# Designing a minibinder against FanG

One isoleucine on a strand of FanG, a protein from Escherichia coli, lay against four hydrophobic side chains of a 68-residue starting minibinder.

Target sequence: QGATKSVQVPIRTEVKIPTCQLEIDSSIDFSFVKIEDIISSRATSKEANLNFRCDAHVDNVRIMFVPGSNRTSSDKRVMHSGTTGLGYSLQWSRASSGYSDIGFNTQYQWSDSDAYQNLLSGKLRLKPVSFPGESLSKEGKVSSTINIEVTYD

Starting binder sequence: MEFSIIFEDQKNIEILDVEEELVSEDGNYYKVRIKYRNKKTGNIYYLEIYLYPDGKIIFKERLIKDLI

Backbone model:
Amino acid sequence: QGATKSVQVPIRTEVKIPTCQLEIDSSIDFSFVKIEDIISSRATSKEANLNFRCDAHVDNVRIMFVPGSNRTSSDKRVMHSGTTGLGYSLQWSRASSGYSDIGFNTQYQWSDSDAYQNLLSGKLRLKPVSFPGESLSKEGKVSSTINIEVTYD
Amino acid sequence: MEFSIIFEDQKNIEILDVEEELVSEDGNYYKVRIKYRNKKTGNIYYLEIYLYPDGKIIFKERLIKDLI
Repeated sequence: QGATKSVQVPIRTEVKIPTCQLEIDSSIDFSFVKIEDIISSRATSKEANLNFRCDAHVDNVRIMFVPGSNRTSSDKRVMHSGTTGLGYSLQWSRASSGYSDIGFNTQYQWSDSDAYQNLLSGKLRLKPVSFPGESLSKEGKVSSTINIEVTYD
Repeated sequence: MEFSIIFEDQKNIEILDVEEELVSEDGNYYKVRIKYRNKKTGNIYYLEIYLYPDGKIIFKERLIKDLI
């Protein structure tokens, strides 16, 4: 019987991925807001700039805002702050458009599907508001987080 | 067969954690999770990479931002 030899050729597929950086101002500070302004929907909004920069072309860039508390109002328009009665509403502006009211846990298009995109700019506007179905009665510092999720091809 | 995932720009990236899995009950994609730090800014990112059989690749990147 003859000897059988096989040669295994290793196959390695390299997938090079872009390095993308989502950046936002270092903090959004609501250092003083009166409860009555929050309850009456007259609290001052704070703005932050968003920049999404990649070292290579990416397509179909989409953005979603996810509460750190993992809680929203039923219409998804208000995130819970982690403090009873207090929430935040969010508006979003792409560089070429005005502000829109947006929902949390909802994906929005950031880039046009047919355009080269390796730098995108945007602004978010956050406003302290009452969280539906809860009473806001405490004063003091509140610390909350928001997750910003960017999806791209 | 095997896959290697390589950042285009590795000098500014510090890999903190990598988790790989064949994902979905129907076998539709291969998923890699990477936690990394940008060395210049100190920001920590959570990156998911979805590799599909037709060659499509989808990325999800998450940044956590403190309010107040």

That isoleucine was FanG's I17. The binder's first strand paired with the target from T13 to I17, and its fifth from S144 to Y152. The structures and binding effects described here are a computer model's presumably sensible guesses, and none was measured.

Each design was compared with its parent sequence, the best so far, which changed only where stated. Mutated residues belong to the binder, and their contact partners to FanG.

Design 1. S4M/I6W changed the first strand, where S4 hydrogen-bonded to R12 and both residues touched E14. Predicted affinity turned out lower. M4 lay against R12 without the hydrogen bond, and W6 reached K16. Backbone pairing survived, and either mutation could have caused the drop.

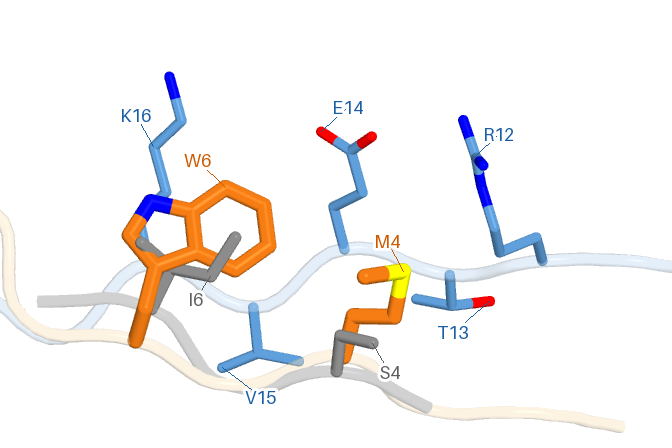
S4M/I6W beside target R12 to K16, with old side chains in gray, new ones in orange and target residues in blue. The close-ups each come from a single predicted structure, whose polar contacts are dashed; the discussion ignores those that don't recur across predictions.

Design 2. K65T replaced a fifth-strand lysine that touched I24, S27, I28 and I146 and hydrogen-bonded to the S26 backbone. The binder was predicted to be on par with the parent sequence. T65 kept I146 and exchanged the other contacts for I148, apparently an even trade.

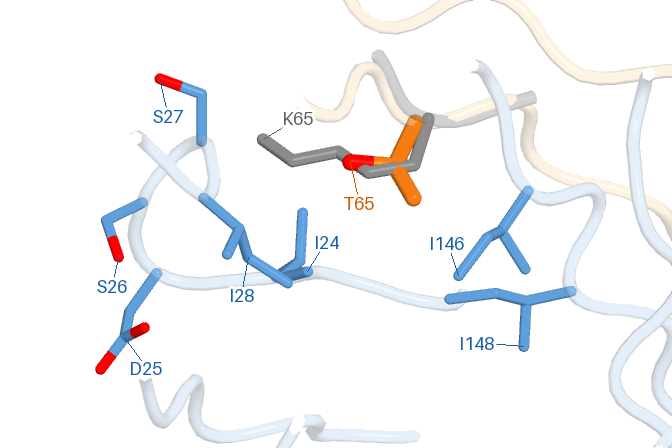
K65T with target I24 to I28, I146 and I148.

Design 3. S4R/K60L altered the serine bonded to R12 and a fifth-strand lysine resting on T151. What this did, basically, was leave modelled binding about as it was. R4 put a positive charge near R12, while L60 touched E149. Any repulsion may have been small or offset.

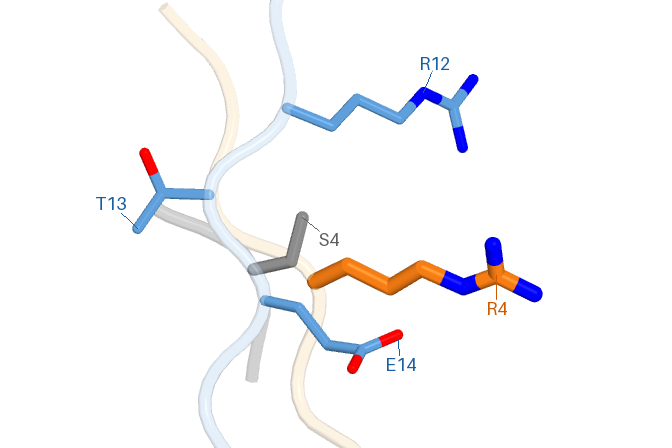
S4R beside target R12, T13 and E14.

Design 4. I58Y/K60S changed the fifth strand, where I58 grazed the target's C-terminal end and K60 touched T151. Computed affinity came out lower. Y58 found no lasting partner, S60 hydrogen-bonded to D153, and the binder shifted. It lost some packing against target I17 and T19, a plausible cost.

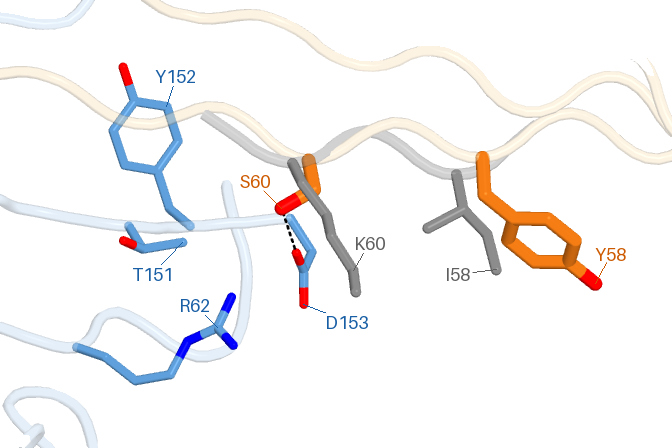
I58Y/K60S near target R62 and T151 to D153, with the old binder laid onto the new pose.

Design 5. D66S replaced a fifth-strand aspartate that only brushed I28, S144 and T145. The prediction put it level with the parent sequence. S66 hydrogen-bonded to N147, but the binder moved and lost contacts with target T19, perhaps cancelling the benefit.

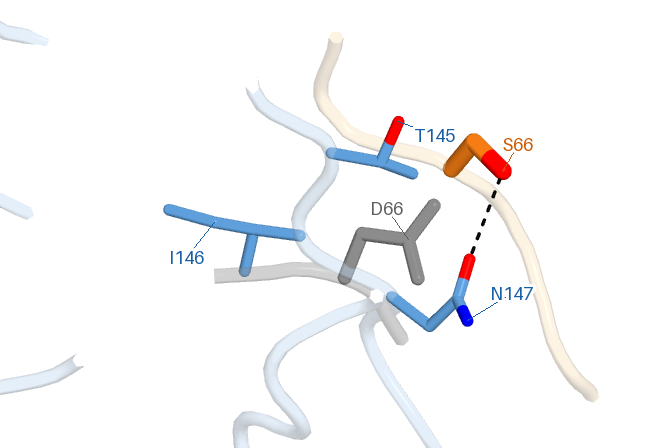
D66S near target T145 to N147, with the old binder laid onto the new pose.

Design 6. S4V/I64L changed the serine bonded to R12 and a fifth-strand isoleucine lying on T145. The effect was to reduce predicted binding. V4 could not make the R12 hydrogen bond, and L64 added contact with N147. Bonds to target Q21 and L22 also disappeared, leaving no single clear cause.

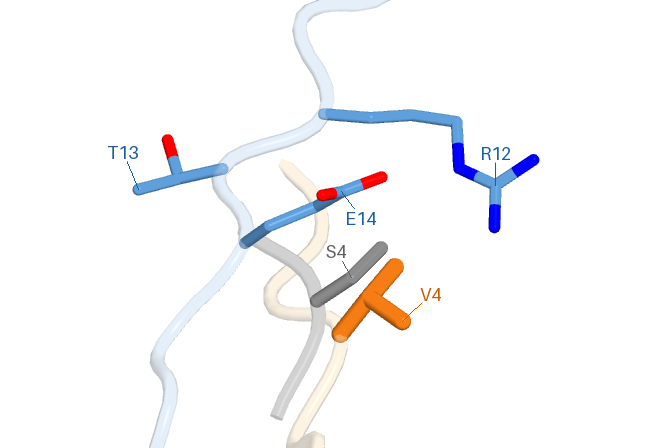
S4V beside target R12, T13 and E14.

Design 7. I68N changed the binder's last residue, whose backbone paired with I28. Modelled affinity turned out lower. N68 extended the pairing to F30, but binder F7, Y45 and K65 each lost a contact. The local contacts did not explain the decline.

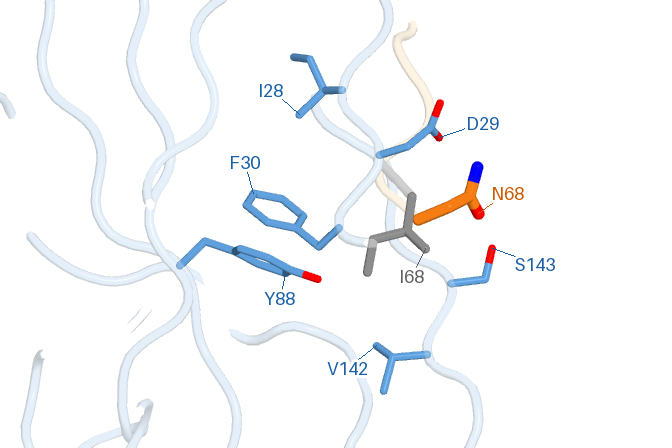
I68N with target I28 to F30, Y88, V142 and S143.

Design 8. K60R swapped the lysine on T151 for another positive residue. The binder was expected to hold about as tightly as the parent sequence. R60 formed a salt bridge with E149, which may have added little because water competes for surface charges.

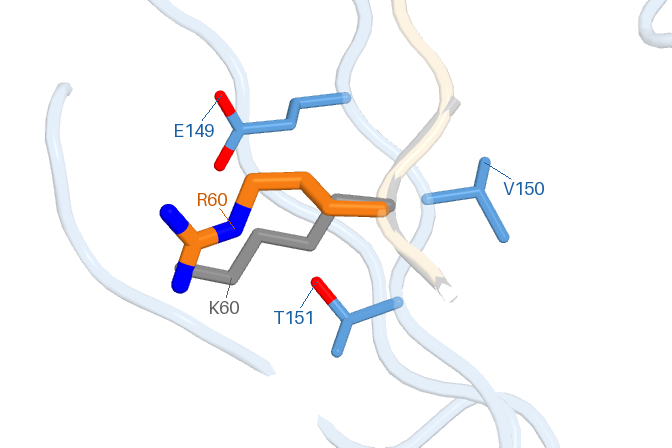
K60R beside target E149, V150 and T151.

Design 9. K65V returned to the lysine stretched across I24, S27, I28 and I146. What it did was boost predicted binding, and this design became the parent sequence. V65 nestled against I28 and I148, while binder D66 gained backbone pairing with target S26. A compact, strand-favoring hydrophobe probably suited these isoleucines better than lysine or the similarly shaped but polar threonine.

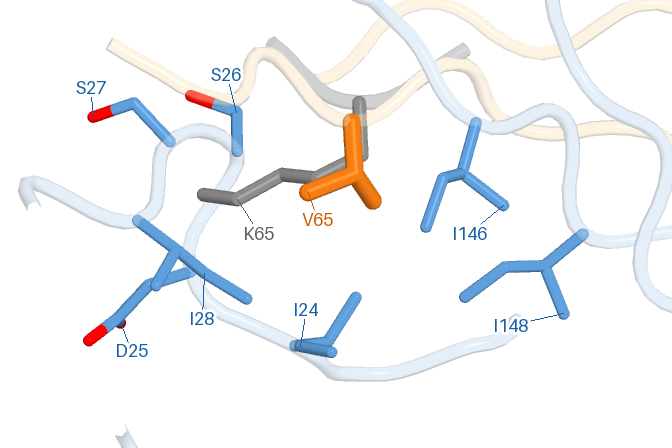
K65V with target I24 to I28, I146 and I148.

Design 10. V65L added a carbon to the valine touching I28 and I148. Predicted affinity turned out far lower. L65 contacted I24, S27 and I28 but lost I148. Shape seemed to matter as well as hydrophobicity, since leucine branches farther from the backbone than valine.

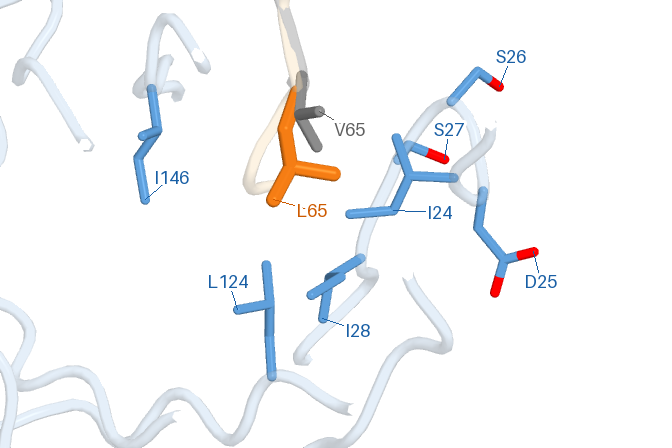
V65L with target I24 to I28, L124 and I146.

Design 11. L63I/I68N changed a fifth-strand leucine resting on L22 and the terminal isoleucine, which now touched D29. The binder was predicted to be slightly tighter, and both mutations entered the parent sequence. I63 reached I24 as well as L22, and N68 hydrogen-bonded to S27. I68N alone had fared worse earlier, so either I63 compensated or the changed surroundings suited asparagine.

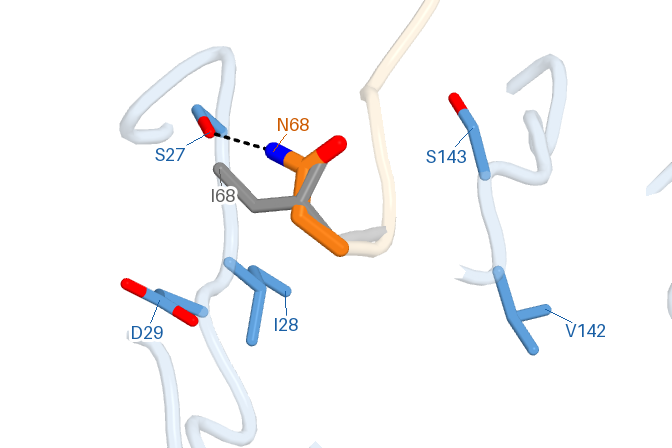
I68N with target S27 to D29, V142 and S143.

Design 12. N38Q lengthened a third-strand asparagine that hydrogen-bonded to Q21. This reduced computed binding. Q38 still touched Q21 but lost the bond, suggesting that the extra carbon put its amide out of position.

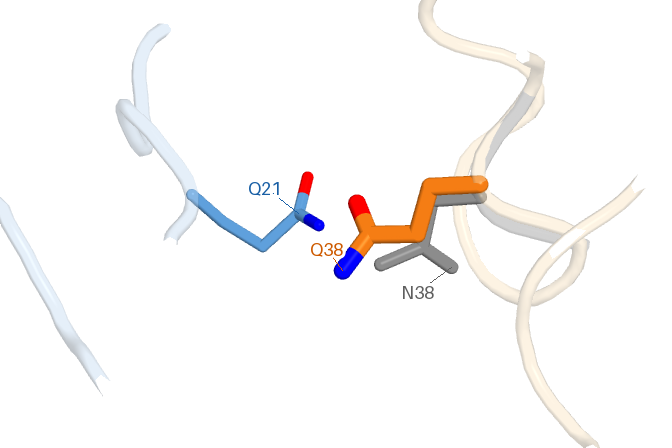
N38Q beside target Q21.

Design 13. N68V replaced the terminal asparagine bonded to S27. Expected affinity came out lower. V68 kept the backbone pairing and touched D29, much as isoleucine had. Asparagine therefore seemed useful when it could bond to S27, which it had not done in design 7.

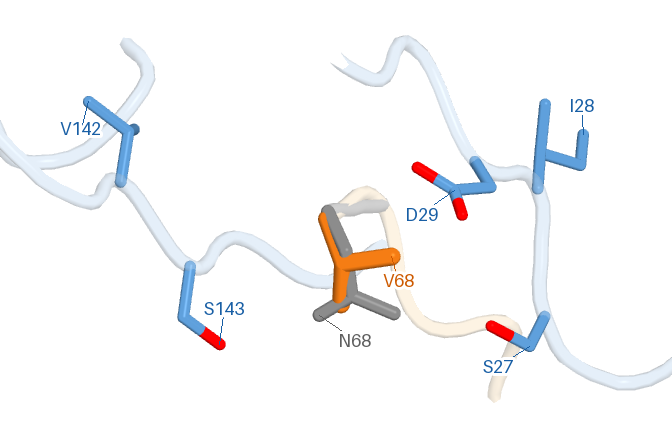
N68V with target S27 to D29, V142 and S143.

Design 14. F59W enlarged a fifth-strand ring seated among I17, P18, Y152 and D153. The binder was modelled as looser than the parent sequence. W59 kept those partners, but binder F3, F7 and E8 each lost a contact. The bulkier ring may have disturbed the first strand and its adjoining loop.

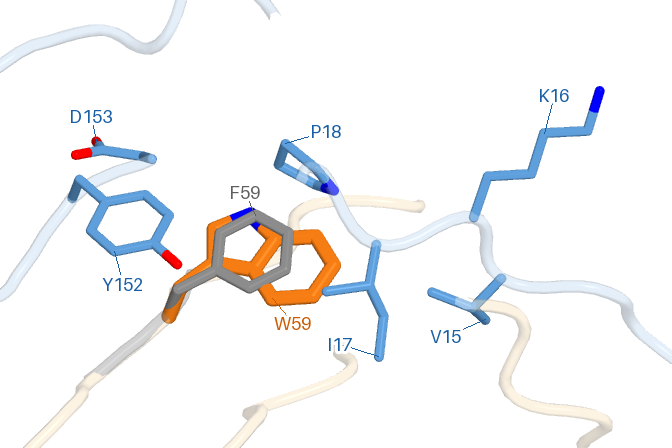
F59W among target V15 to P18, Y152 and D153.

Design 15. I6D/I58F changed one isoleucine lying on E14 and another skimming T151 to D153. Together they left predicted binding essentially as it was. D6 formed a salt bridge with K16, and F58 settled against T151 and D153. Lost packing on target V15 and a broken salt bridge to target R12 may have balanced those gains.

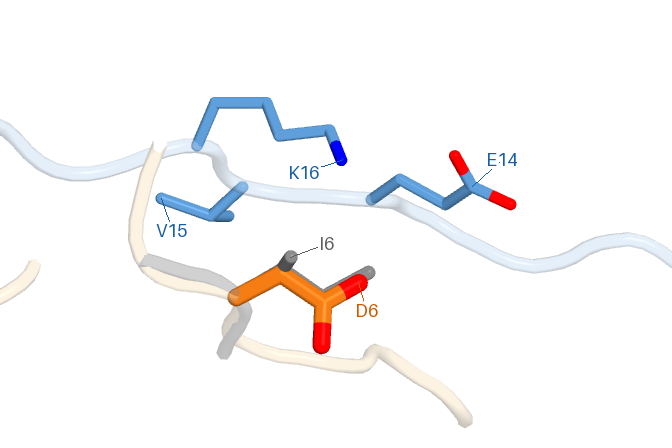
I6D beside target E14, V15 and K16.

Design 16. E2S replaced a first-strand glutamate that made a salt bridge with R12. Computed affinity turned out roughly unchanged. S2 lost the bridge but kept backbone pairing with T13, so the charge pair appeared dispensable.

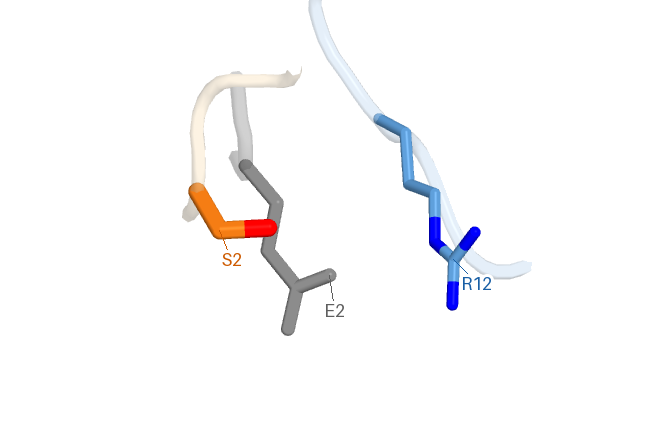
E2S beside target R12.

Design 17. Y36Q/E61F changed a third-strand tyrosine that touched Q21 and hydrogen-bonded to the C20 backbone, plus a fifth-strand glutamate paired with V150. The binder was predicted to be far looser than the parent sequence. Q36 scarcely reached C20, while F61 pressed against C20 and L22. Losing the tyrosine, crowding in a new ring, or both could have been responsible.

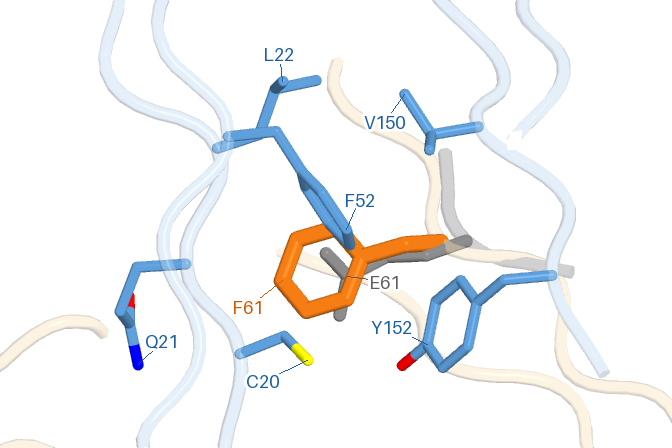
E61F with target C20 to L22, F52, V150 and Y152.

Design 18. E8S shortened a glutamate in the loop after the first strand, where it lay along K16, I17 and P18. It gave modelled binding a slight boost and joined the parent sequence. S8 added hydrogen bonds to T19, D55 and the I17 backbone. A small hydroxyl probably fitted here better than a negative charge near the acidic D55.

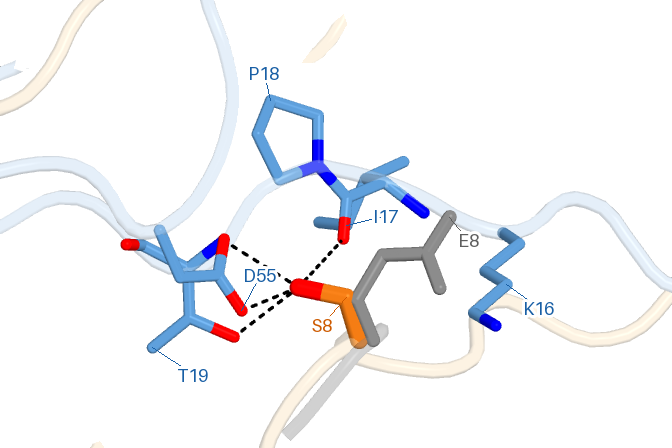
E8S with target K16 to T19 and D55.

Design 19. I5L/V65L changed a first-strand isoleucine touching V15 and I17, and the valine now contacting I24, S26, I28, I146 and I148. Predicted affinity turned out lower. L5 lost I17, and L65 again lost I148. This echoed design 10, although the effect of I5L could not be separated.

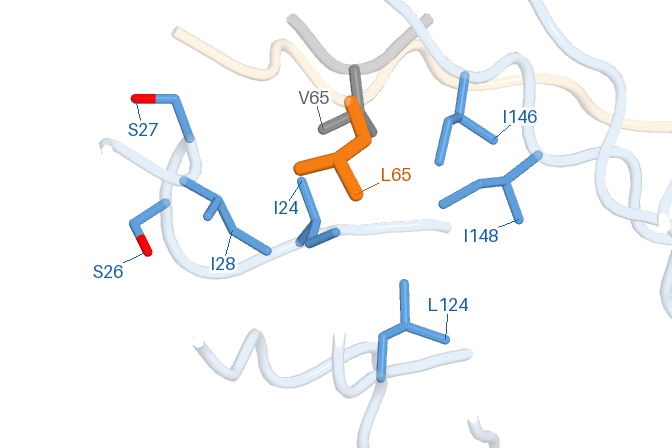
V65L with target I24, S26 to I28, L124, I146 and I148.

The best overall was design 18, carrying E8S/L63I/K65V/I68N. It was predicted to bind far better than the start, with a confidently modelled interface.

Final binder sequence: MEFSIIFSDQKNIEILDVEEELVSEDGNYYKVRIKYRNKKTGNIYYLEIYLYPDGKIIFKERIIVDLN

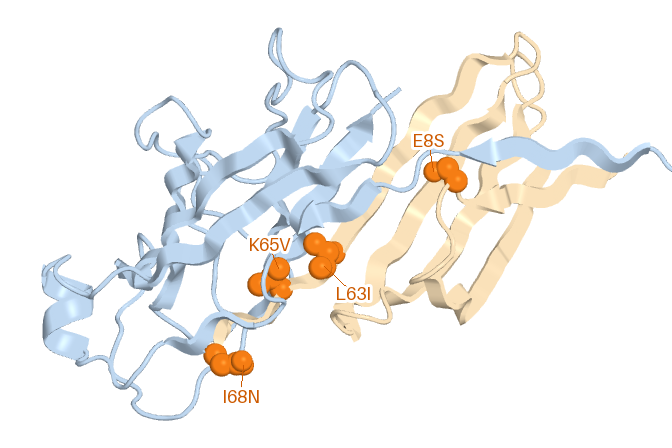
The whole final complex, with the target in pale blue, the binder in pale orange and the side chains of E8S/L63I/K65V/I68N as orange spheres.

The predictions favored a binder that paired its first and fifth strands with FanG's backbone and covered the nearby hydrophobic residues. Binder I5, F7, I49 and F59 surrounded target I17, while binder I63, V65 and L67 covered a patch including target L22, I24, I28, I146 and I148. The clearest preference was at binder position 65, for the small, nonpolar, beta-branched valine.

The favored polar contacts were well-placed hydrogen bonds: binder S8 to target T19 and D55, binder N38 to target Q21, probably binder Y36 to target C20, and binder N68 where it could reach target S27. Salt bridges from binder positions 2, 6 and 60 made little apparent difference. The predictions argued against enlarging side chains that already fitted, as in V65L, N38Q and F59W, and strongly against the Y36Q/E61F pair.